# A nanobody at the strands and loop of an IS110 family transposase

The starting design is a nanobody (VHH) that sits across several strands and a short loop of an IS110 family transposase from Rhodobacterales. All structures and binding outcomes described here are computed, with none measured in the laboratory.

Target sequence, possibly a single domain: MQDTTGIDISKPVLDAFQLATGEHRQFPNDKPGCKALMRWIGKAPARVVFEPTGPCHRLLEQSLTRAGIAIVKVKPRYTNGH

Starting nanobody: QVQLQESGGGLVEAGGSLRLSCLGSGLTLSGKPMGWFRQAPGKEREFVASIFESLGLTNYADSVKGRFTISRDNAKNTVYLQMSSLKPEDTAVYYCAGPGYGNTMVWGQGTQVTVSS

The two are predicted to dock like this:
């Protein structure tokens, strides 16, 4: 249960945080950046958790899926919950 | 230019409890993952706990599982470490840390926790 990486996704960047170490690394949100991120998170069975944010997560999701890395998408939470 | 400030450390007897606070000042903690670390004299800094609340994630070092709880209060811009069942081995300077710009980390100054037997 150690290899969880949480990612905050924006248009220009992916901010990755490894829960087991408290380490943070930022990568460009493009193909080379996604490749570097996957190298940084290491081997399976790593899992990646992120909140889907419009189209900004698409490239990351495609890259992770191709690499066989488990994905957990969390639903957006709004303050009012209604 | 201190952006993270720990407090709540002190001297406590084994078996006791303390709550550490990490206040963000000029840095909004809401939405950011945060971690607690500790360093005992003569040892390397070690991971204690992490939280990525917007993703519903927490993690703990095996040595503190079941005894420590990380949480946050976004209205106070503060992350907490509730420590219970403290042992002399928990004696250390405790630091909070989180992402800075780019590939950097922002660290607090640390707060001393001393657990006597």
């Amino acid at each position: 249960m150690q290899d969880t990486t949480g990612i905050d996704i924006s248009k220009p960047v992916l901010d990755a945080f490894q829960l087991a170490t408290g380490e943070h690394r930022q990568f460009p949100n493009d193909k080379p950046g996604c490749k570097a991120l996957m190298r940084w998170i290491g081997k399976a069975p790593a899992r990646v958790v992120f909140e889907p944010t419009g189209p900004c997560h698409r490239l990351l999701e495609q890259s992770l899926t191709r690499a066989g890395i488990a994905i957990v998408k969390v639903k957006p939470r709004y303050t009012n919950g209604h | 230019q201190v952006q993270l400030q720990e407090s709540g450390g002190g001297l406590v007897e084994a078996g006791g409890s303390l709550r550490l606070s990490c206040l963000g000042s000029g840095l909004t903690l809401s939405g950011k993952p945060m971690g607690w670390f500790r360093q005992a004299p003569g040892k390397e800094r070690e991971f204690v706990a992490s939280i990525f609340e917007s993703l519903g994630l927490t993690n703990y070092a095996d040595s503190v599982k079941g005894r420590f709880t990380i949480s946050r209060d976004n209205a106070k811009n503060t992350v907490y470490l509730q420590m219970s069942s403290l042992k002399p081995e928990d004696t250390a300077v405790y630091y909070c840390a989180g992402p800075g710009y780019g590939n950097t980390m922002v660290w607090g100054q640390g707060t001393q926790v001393t657990v006597s037997s």

Numbering runs sequentially along each chain and follows no antibody scheme. The binder's CDR2 lies against target Thr4, Gly6, Phe17, Leu19, Val49 and Phe50, and CDR1 also meets Phe17. The binder's framework residues Phe37 and Phe47 cover the target from Ala20 to Gly22, while CDR3 runs along His24 to Gln26.

Each mutant is made from, and compared with, the best design so far, called the incumbent.

## The CDR2 leucines and CDR3

The first mutant combines L55E and N103S. Binder Leu55 rests against target Gly6, Val49 and Phe50, while binder Asn103 touches target Arg25 and hydrogen-bonds to the Gln26 backbone. The predicted effect is a large impairment of binding, and no reliable pose emerges. A charge on a nonpolar patch is a plausible cause, but the two mutations cannot be separated.

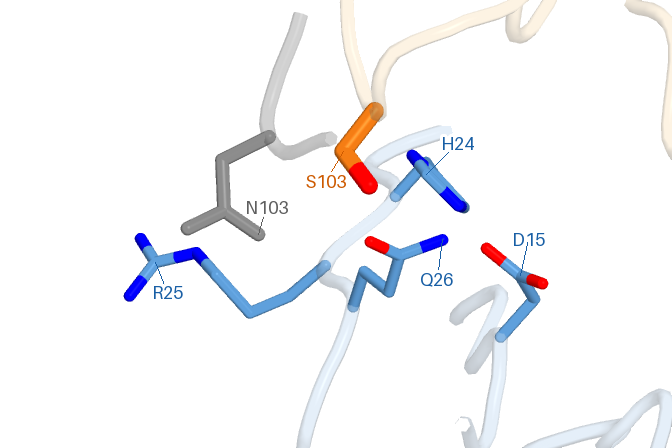
N103S overlaid on the earlier pose, with the old side chain gray, the new one orange, and target Asp15, His24, Arg25 and Gln26 blue. These views use one predicted model apiece and draw its polar contacts as dashes; the discussion ignores those that don't recur across predictions.

L57I reshapes a binder leucine that lies against target Thr4, Leu19 and Val49. For binding, it is predicted to be strongly detrimental, and the nanobody's placement becomes uncertain. Isoleucine matches leucine in size but branches closer to the backbone, so shape probably matters here as well as hydrophobicity.

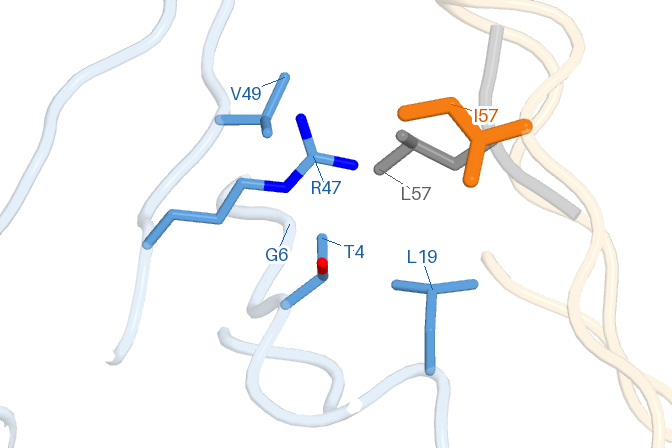
L57I overlaid on the earlier pose, near target Thr4, Leu19 and Val49.

M105I alters a CDR3 methionine that only grazes target Gly22 and His24. Modelled recognition of the target is far poorer, with no dependable pose. Such light contacts do not explain so large a loss.

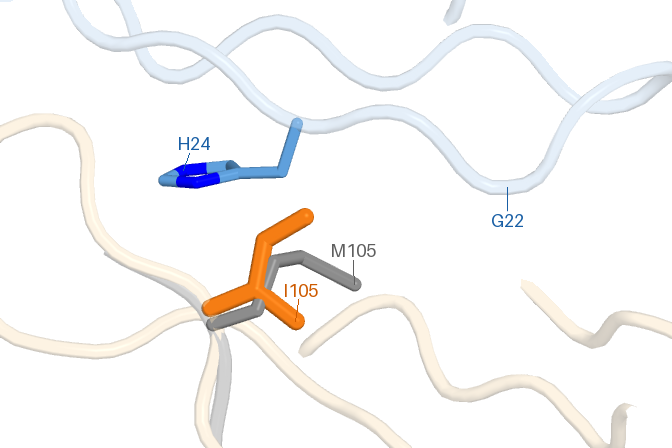
M105I beside target Gly22 and His24.

L55G removes the binder side chain covering target Gly6, Val49 and Phe50. The predicted outcome is a large loss of affinity, and the complex cannot be modelled with confidence. Glycine likely leaves the patch uncovered and loosens CDR2. The starting design remains the incumbent.

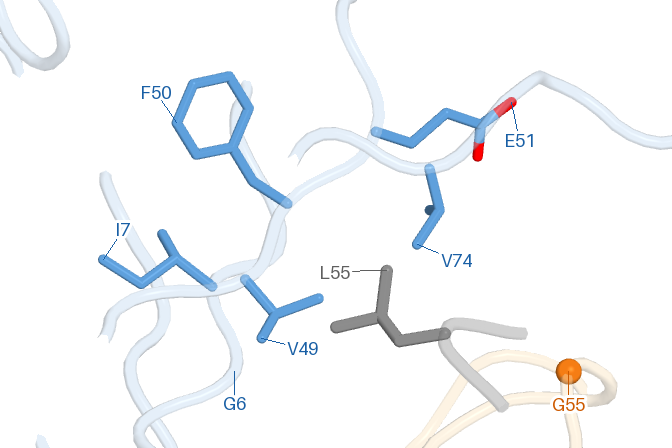
L55G overlaid on the earlier pose, near target Gly6, Val49 and Phe50.

## The rim of the interface

S54R and Y101R come together. Binder Ser54 brushes target Val74, and binder Tyr101 has no lasting contact. The prediction is an improvement in binding, and this mutant becomes the incumbent. Arg54 forms a salt bridge with target Asp8, whereas Arg101 finds no steady partner. The charge pair is the likelier explanation, although neither mutation is tested alone.

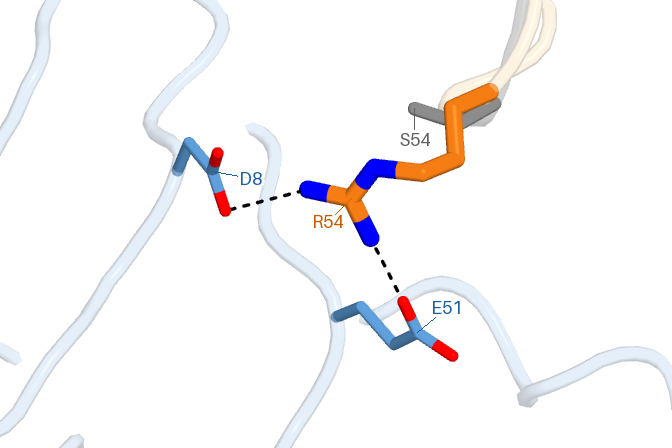
S54R with target Asp8 and Glu51.

N103P replaces the binder asparagine that touches target Arg25 and bonds to the Gln26 backbone. For binding, it is predicted to be detrimental. Proline only skims target His24 and Gln26. Elsewhere, binder Phe52 gains contact with target Ile7 and Asp8, and binder Met105 with His24, but these apparently cannot make up for the lost hydrogen bond and packing.

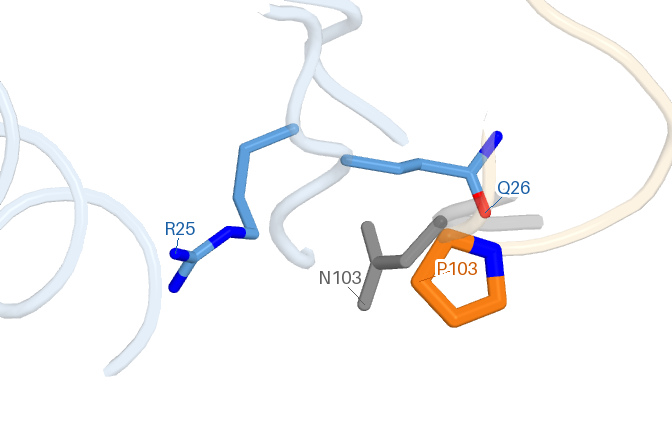
N103P beside target Arg25 and Gln26.

T58L changes a CDR2 threonine in glancing contact with target Leu19. In this mutant, computed recognition is poorer. Leucine touches Leu19 just as lightly, so the contacts leave the decline unexplained.

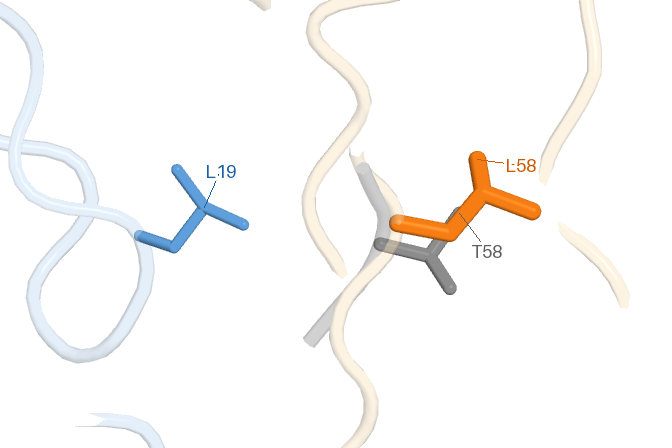
T58L near target Leu19.

T104V swaps a hydroxyl for a methyl on a CDR3 residue that just reaches target His24. The predicted outcome is a loss of affinity. Valine makes no consistent target contact, and the hydroxyl may help to shape the loop. The incumbent still carries only S54R and Y101R.

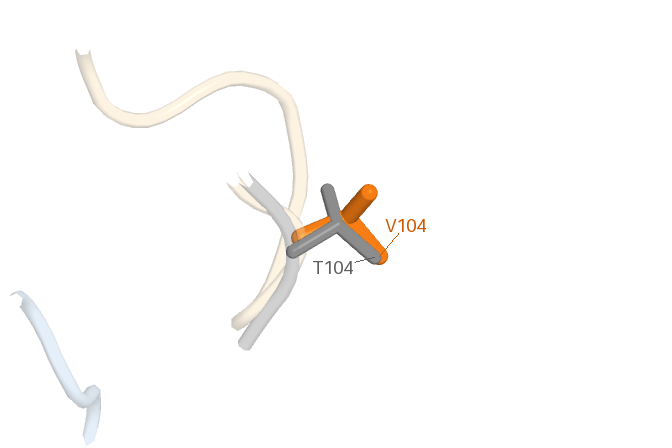
T104V, with no target residue near enough to be drawn.

## CDR2 against the target's strands

L55W enlarges the binder leucine seated on target Gly6, Val49 and Phe50. A severe impairment of binding is predicted, with no convincing pose. Since tryptophan and glycine both fare badly, the patch seems to need a nonpolar group of about leucine's size.

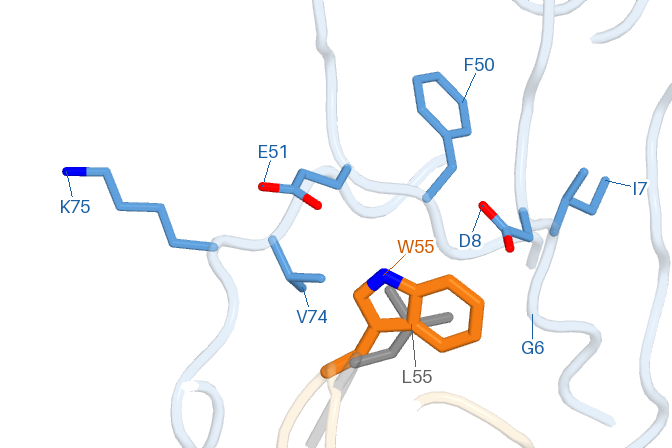
L55W among target Gly6, Ile7, Asp8, Phe50 and Val74.

S50D replaces a binder serine that fits against target Phe17 and Leu19 and hydrogen-bonds to the Leu19 backbone. For binding, it is expected to be highly detrimental, and no clear placement results. Aspartate is larger, costly to bury and unable to donate a hydrogen bond from its charged side chain, any of which could matter in a close fit.

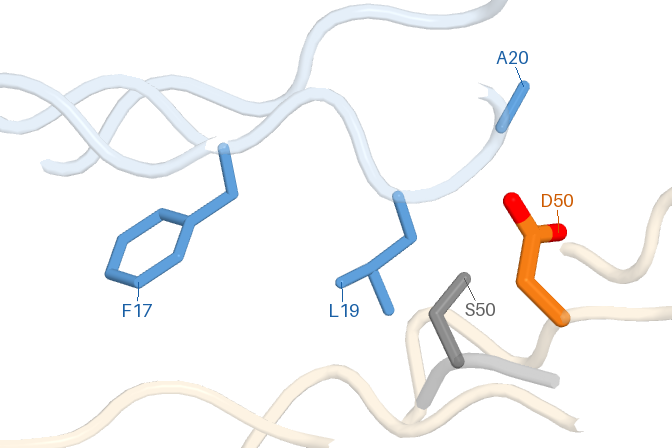
S50D beside target Phe17, Leu19 and Ala20.

The next mutant pairs L57G with P99T. Binder Leu57 contacts target Thr4, Leu19 and Val49, and binder Pro99 leans on target His24. Predicted recognition is much poorer, and the pose is unresolved. Losing the leucine's fit would agree with the L57I result, though the proline change may contribute.

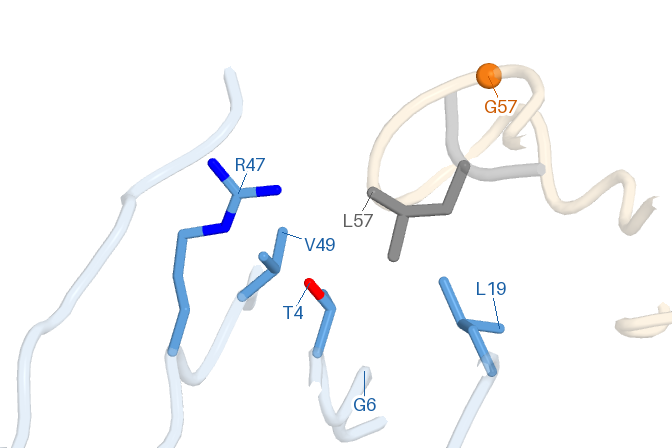
L57G near target Thr4, Leu19 and Val49.

S50Y puts an aromatic ring in place of the binder serine lying against target Phe17 and Leu19. The predicted outcome is a steep loss of affinity. Tyrosine touches both residues and target Gly22, but lacks the backbone hydrogen bond. Binder Phe47 loses its contact with Gly22, while binder Pro99 gains one with Phe17. The ring probably crowds a site suited to a small side chain.

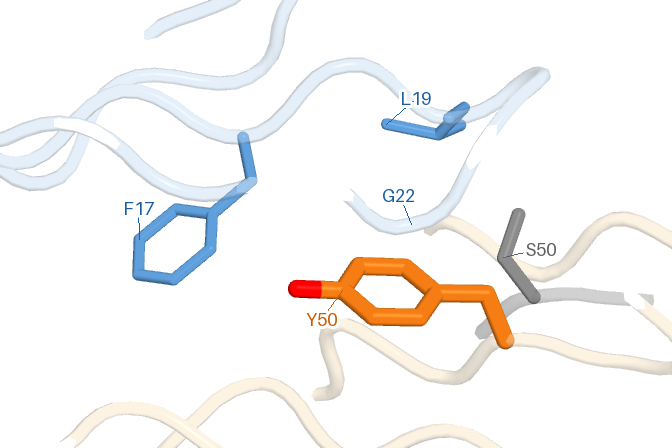
S50Y with target Phe17, Leu19 and Gly22.

R54S and L55S place serines where binder Arg54 pairs with target Asp8 and binder Leu55 covers target Gly6, Val49 and Phe50. The computed effect is a large impairment of binding, without a trustworthy pose. Giving up both the salt bridge and the nonpolar packing is the likely cause, in unknown proportions.

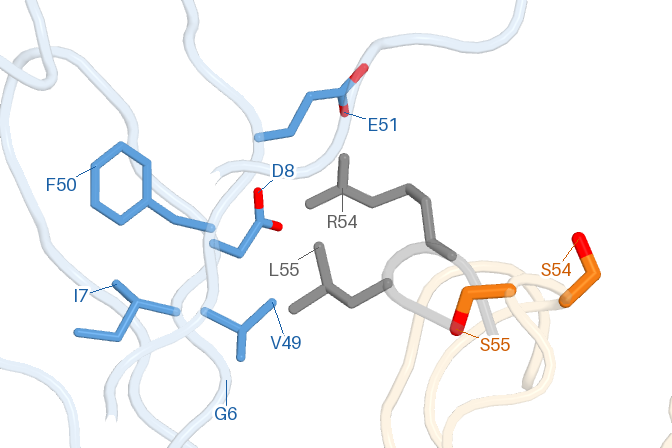
R54S and L55S overlaid on the earlier pose, near target Gly6, Asp8, Val49 and Phe50.

L55D and T58I change that same leucine and the binder threonine that brushes target Leu19. For binding, the pair is predicted to be very detrimental, and no settled complex emerges. Aspartate presumably suits the nonpolar patch poorly, although T58I may add to the loss.

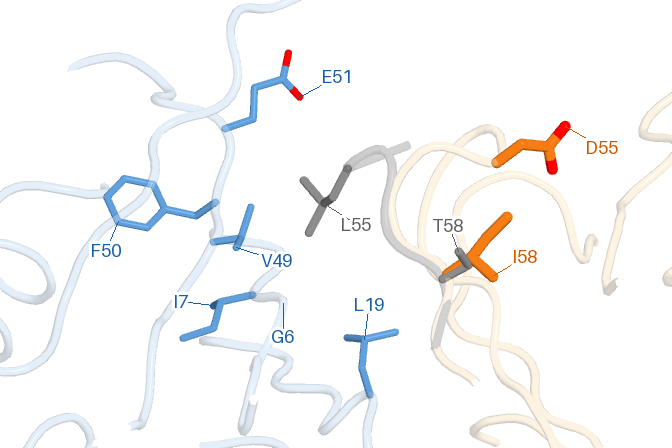
L55D and T58I overlaid on the earlier pose, near target Gly6, Leu19, Val49 and Phe50.

F52Y adds a hydroxyl to the binder ring resting on target Gly6 and Phe17. Modelled recognition is better, and F52Y joins the two arginines in the incumbent. Tyrosine keeps the same partners, so the contacts do not account for the gain. The site appears to have room for a polar tip on the ring.

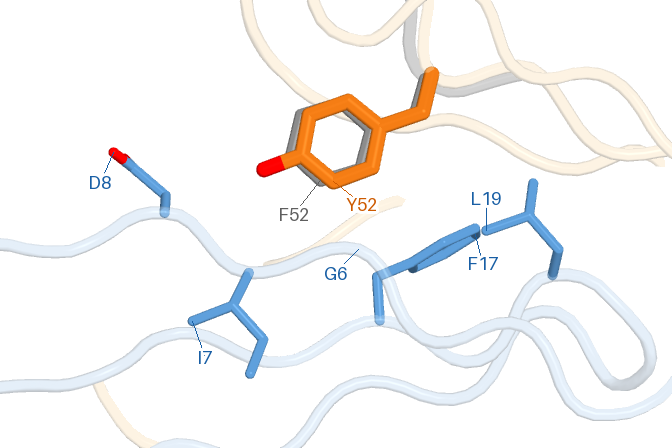
F52Y among target Gly6, Ile7, Asp8, Phe17 and Leu19.

## Around target Phe17 and Leu19

L57F comes with G102S. Binder Leu57 sits against target Thr4, Leu19 and Val49, while binder Gly102 lightly touches target Asp15, His24 and Gln26. The predicted outcome is a large loss of affinity, with no reliable pose. A ring may fit poorly in leucine's place, but serine could also disturb CDR3.

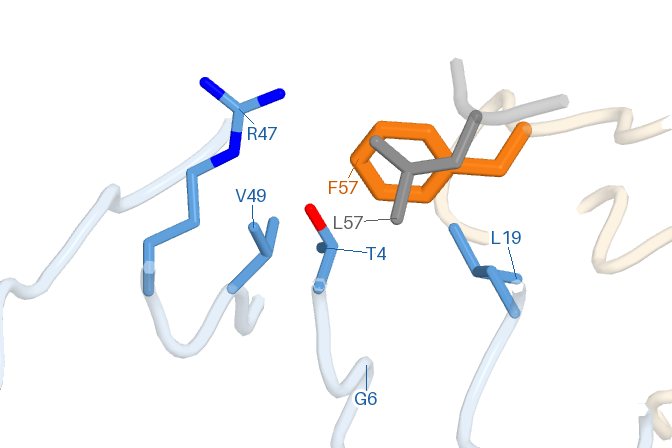
L57F near target Thr4, Leu19, Arg47 and Val49.

S50R brings a long, positive side chain to the binder position that meets target Phe17 and bonds to the Leu19 backbone. The prediction is a severe impairment of binding, and the placement is uncertain. Acidic, aromatic and basic replacements all fare badly, which suggests that serine's small size and hydrogen bond are what count.

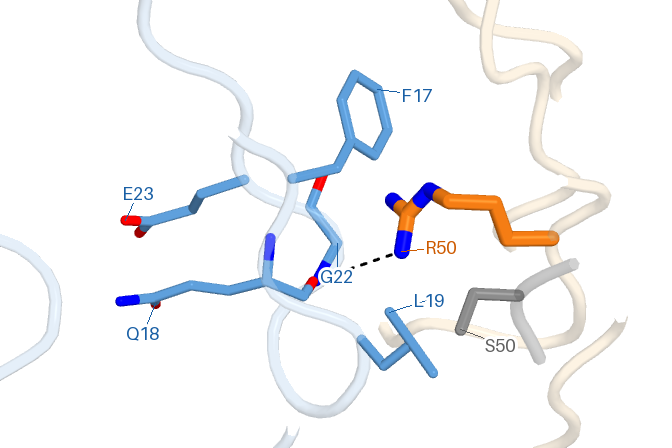
S50R among target Phe17, Gln18, Leu19, Gly22 and Glu23.

N59H replaces a binder asparagine that touches target Leu19 and hydrogen-bonds to its backbone. For binding, it is predicted to be beneficial, and it is carried into the incumbent. Histidine gives up the hydrogen bond but lies against both Leu19 and Ala20. Broader contact between its flat ring and the target loop may outweigh the lost bond.

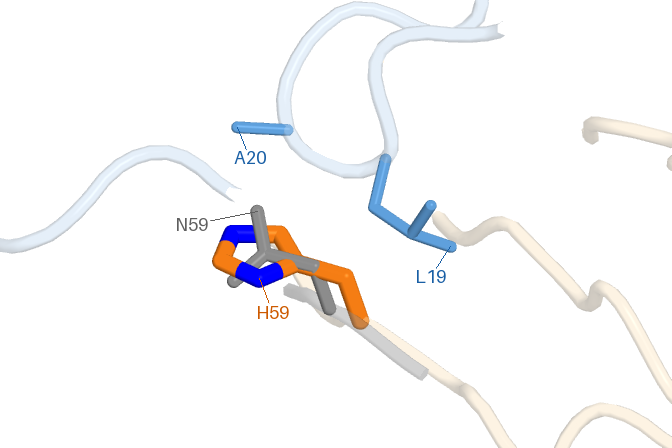
N59H beside target Leu19 and Ala20.

P33L changes the CDR1 proline that rests on target Phe17. In this mutant, computed recognition is far poorer. Leucine reaches target Phe17, Leu19 and Gly22, but binder Ser50 loses its packing against Phe17 and Leu19, and binder Leu57 loses target Thr4. The larger side chain seems to gain its contacts at the expense of CDR2.

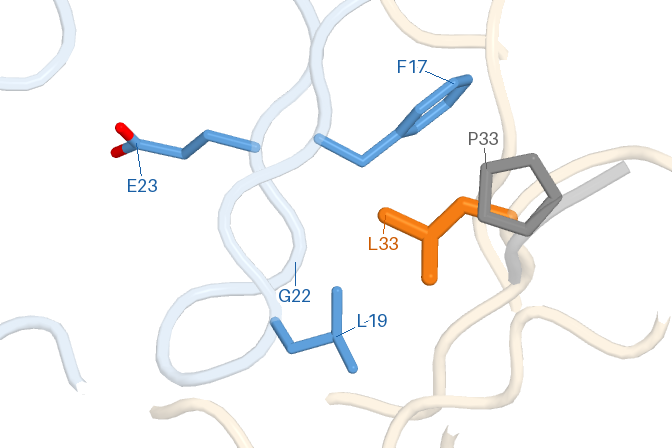
P33L with target Phe17, Leu19, Gly22 and Glu23.

## The interface as a whole

The best design overall carries F52Y, S54R, N59H and Y101R. It is predicted to bind far better than the starting nanobody, and its interface is modelled with confidence.

Final nanobody: QVQLQESGGGLVEAGGSLRLSCLGSGLTLSGKPMGWFRQAPGKEREFVASIYERLGLTHYADSVKGRFTISRDNAKNTVYLQMSSLKPEDTAVYYCAGPGRGNTMVWGQGTQVTVSS

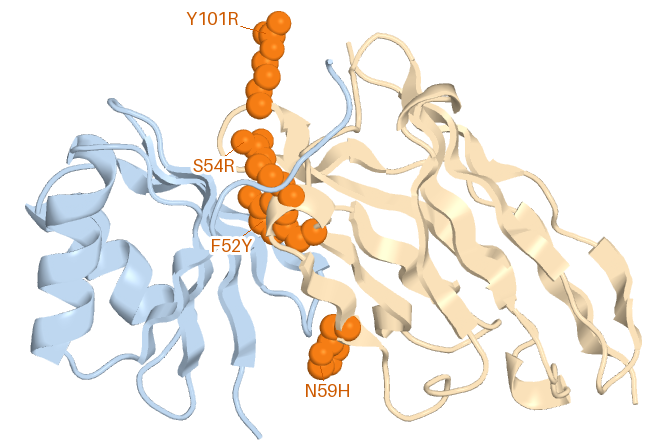
The final complex, with the target pale blue, the binder pale orange, and the side chains changed by F52Y, S54R, N59H and Y101R as orange spheres.

The predictions favor a binder whose CDR2 fits the target's strands closely. That means leucine at binder position 55, over target Gly6, Val49 and Phe50, and leucine at 57, over target Thr4, Leu19 and Val49. Binder position 50 does best with a small serine bonded to the target's Leu19 backbone, and position 33 with a compact proline on target Phe17.

Around this core, they favor binder Tyr52 on target Gly6 and Phe17, binder His59 on target Leu19 and Ala20, and binder Asn103 bonded to the target's Gln26 backbone. Binder Arg54 opposite target Asp8 probably helps, though its gain comes together with Y101R. Binder Phe37, Phe47 and Pro99 keep their contacts in the final design, but their individual worth is untested.

The changes to avoid are added bulk at binder positions 33 and 50, charge or a very different size at 55, and altered shape at 57. Light contact is no guarantee of tolerance, since single mutations at binder Thr58, Thr104 and Met105 all lower predicted binding. On this target, the predictions favor new contacts that leave the existing packing in place.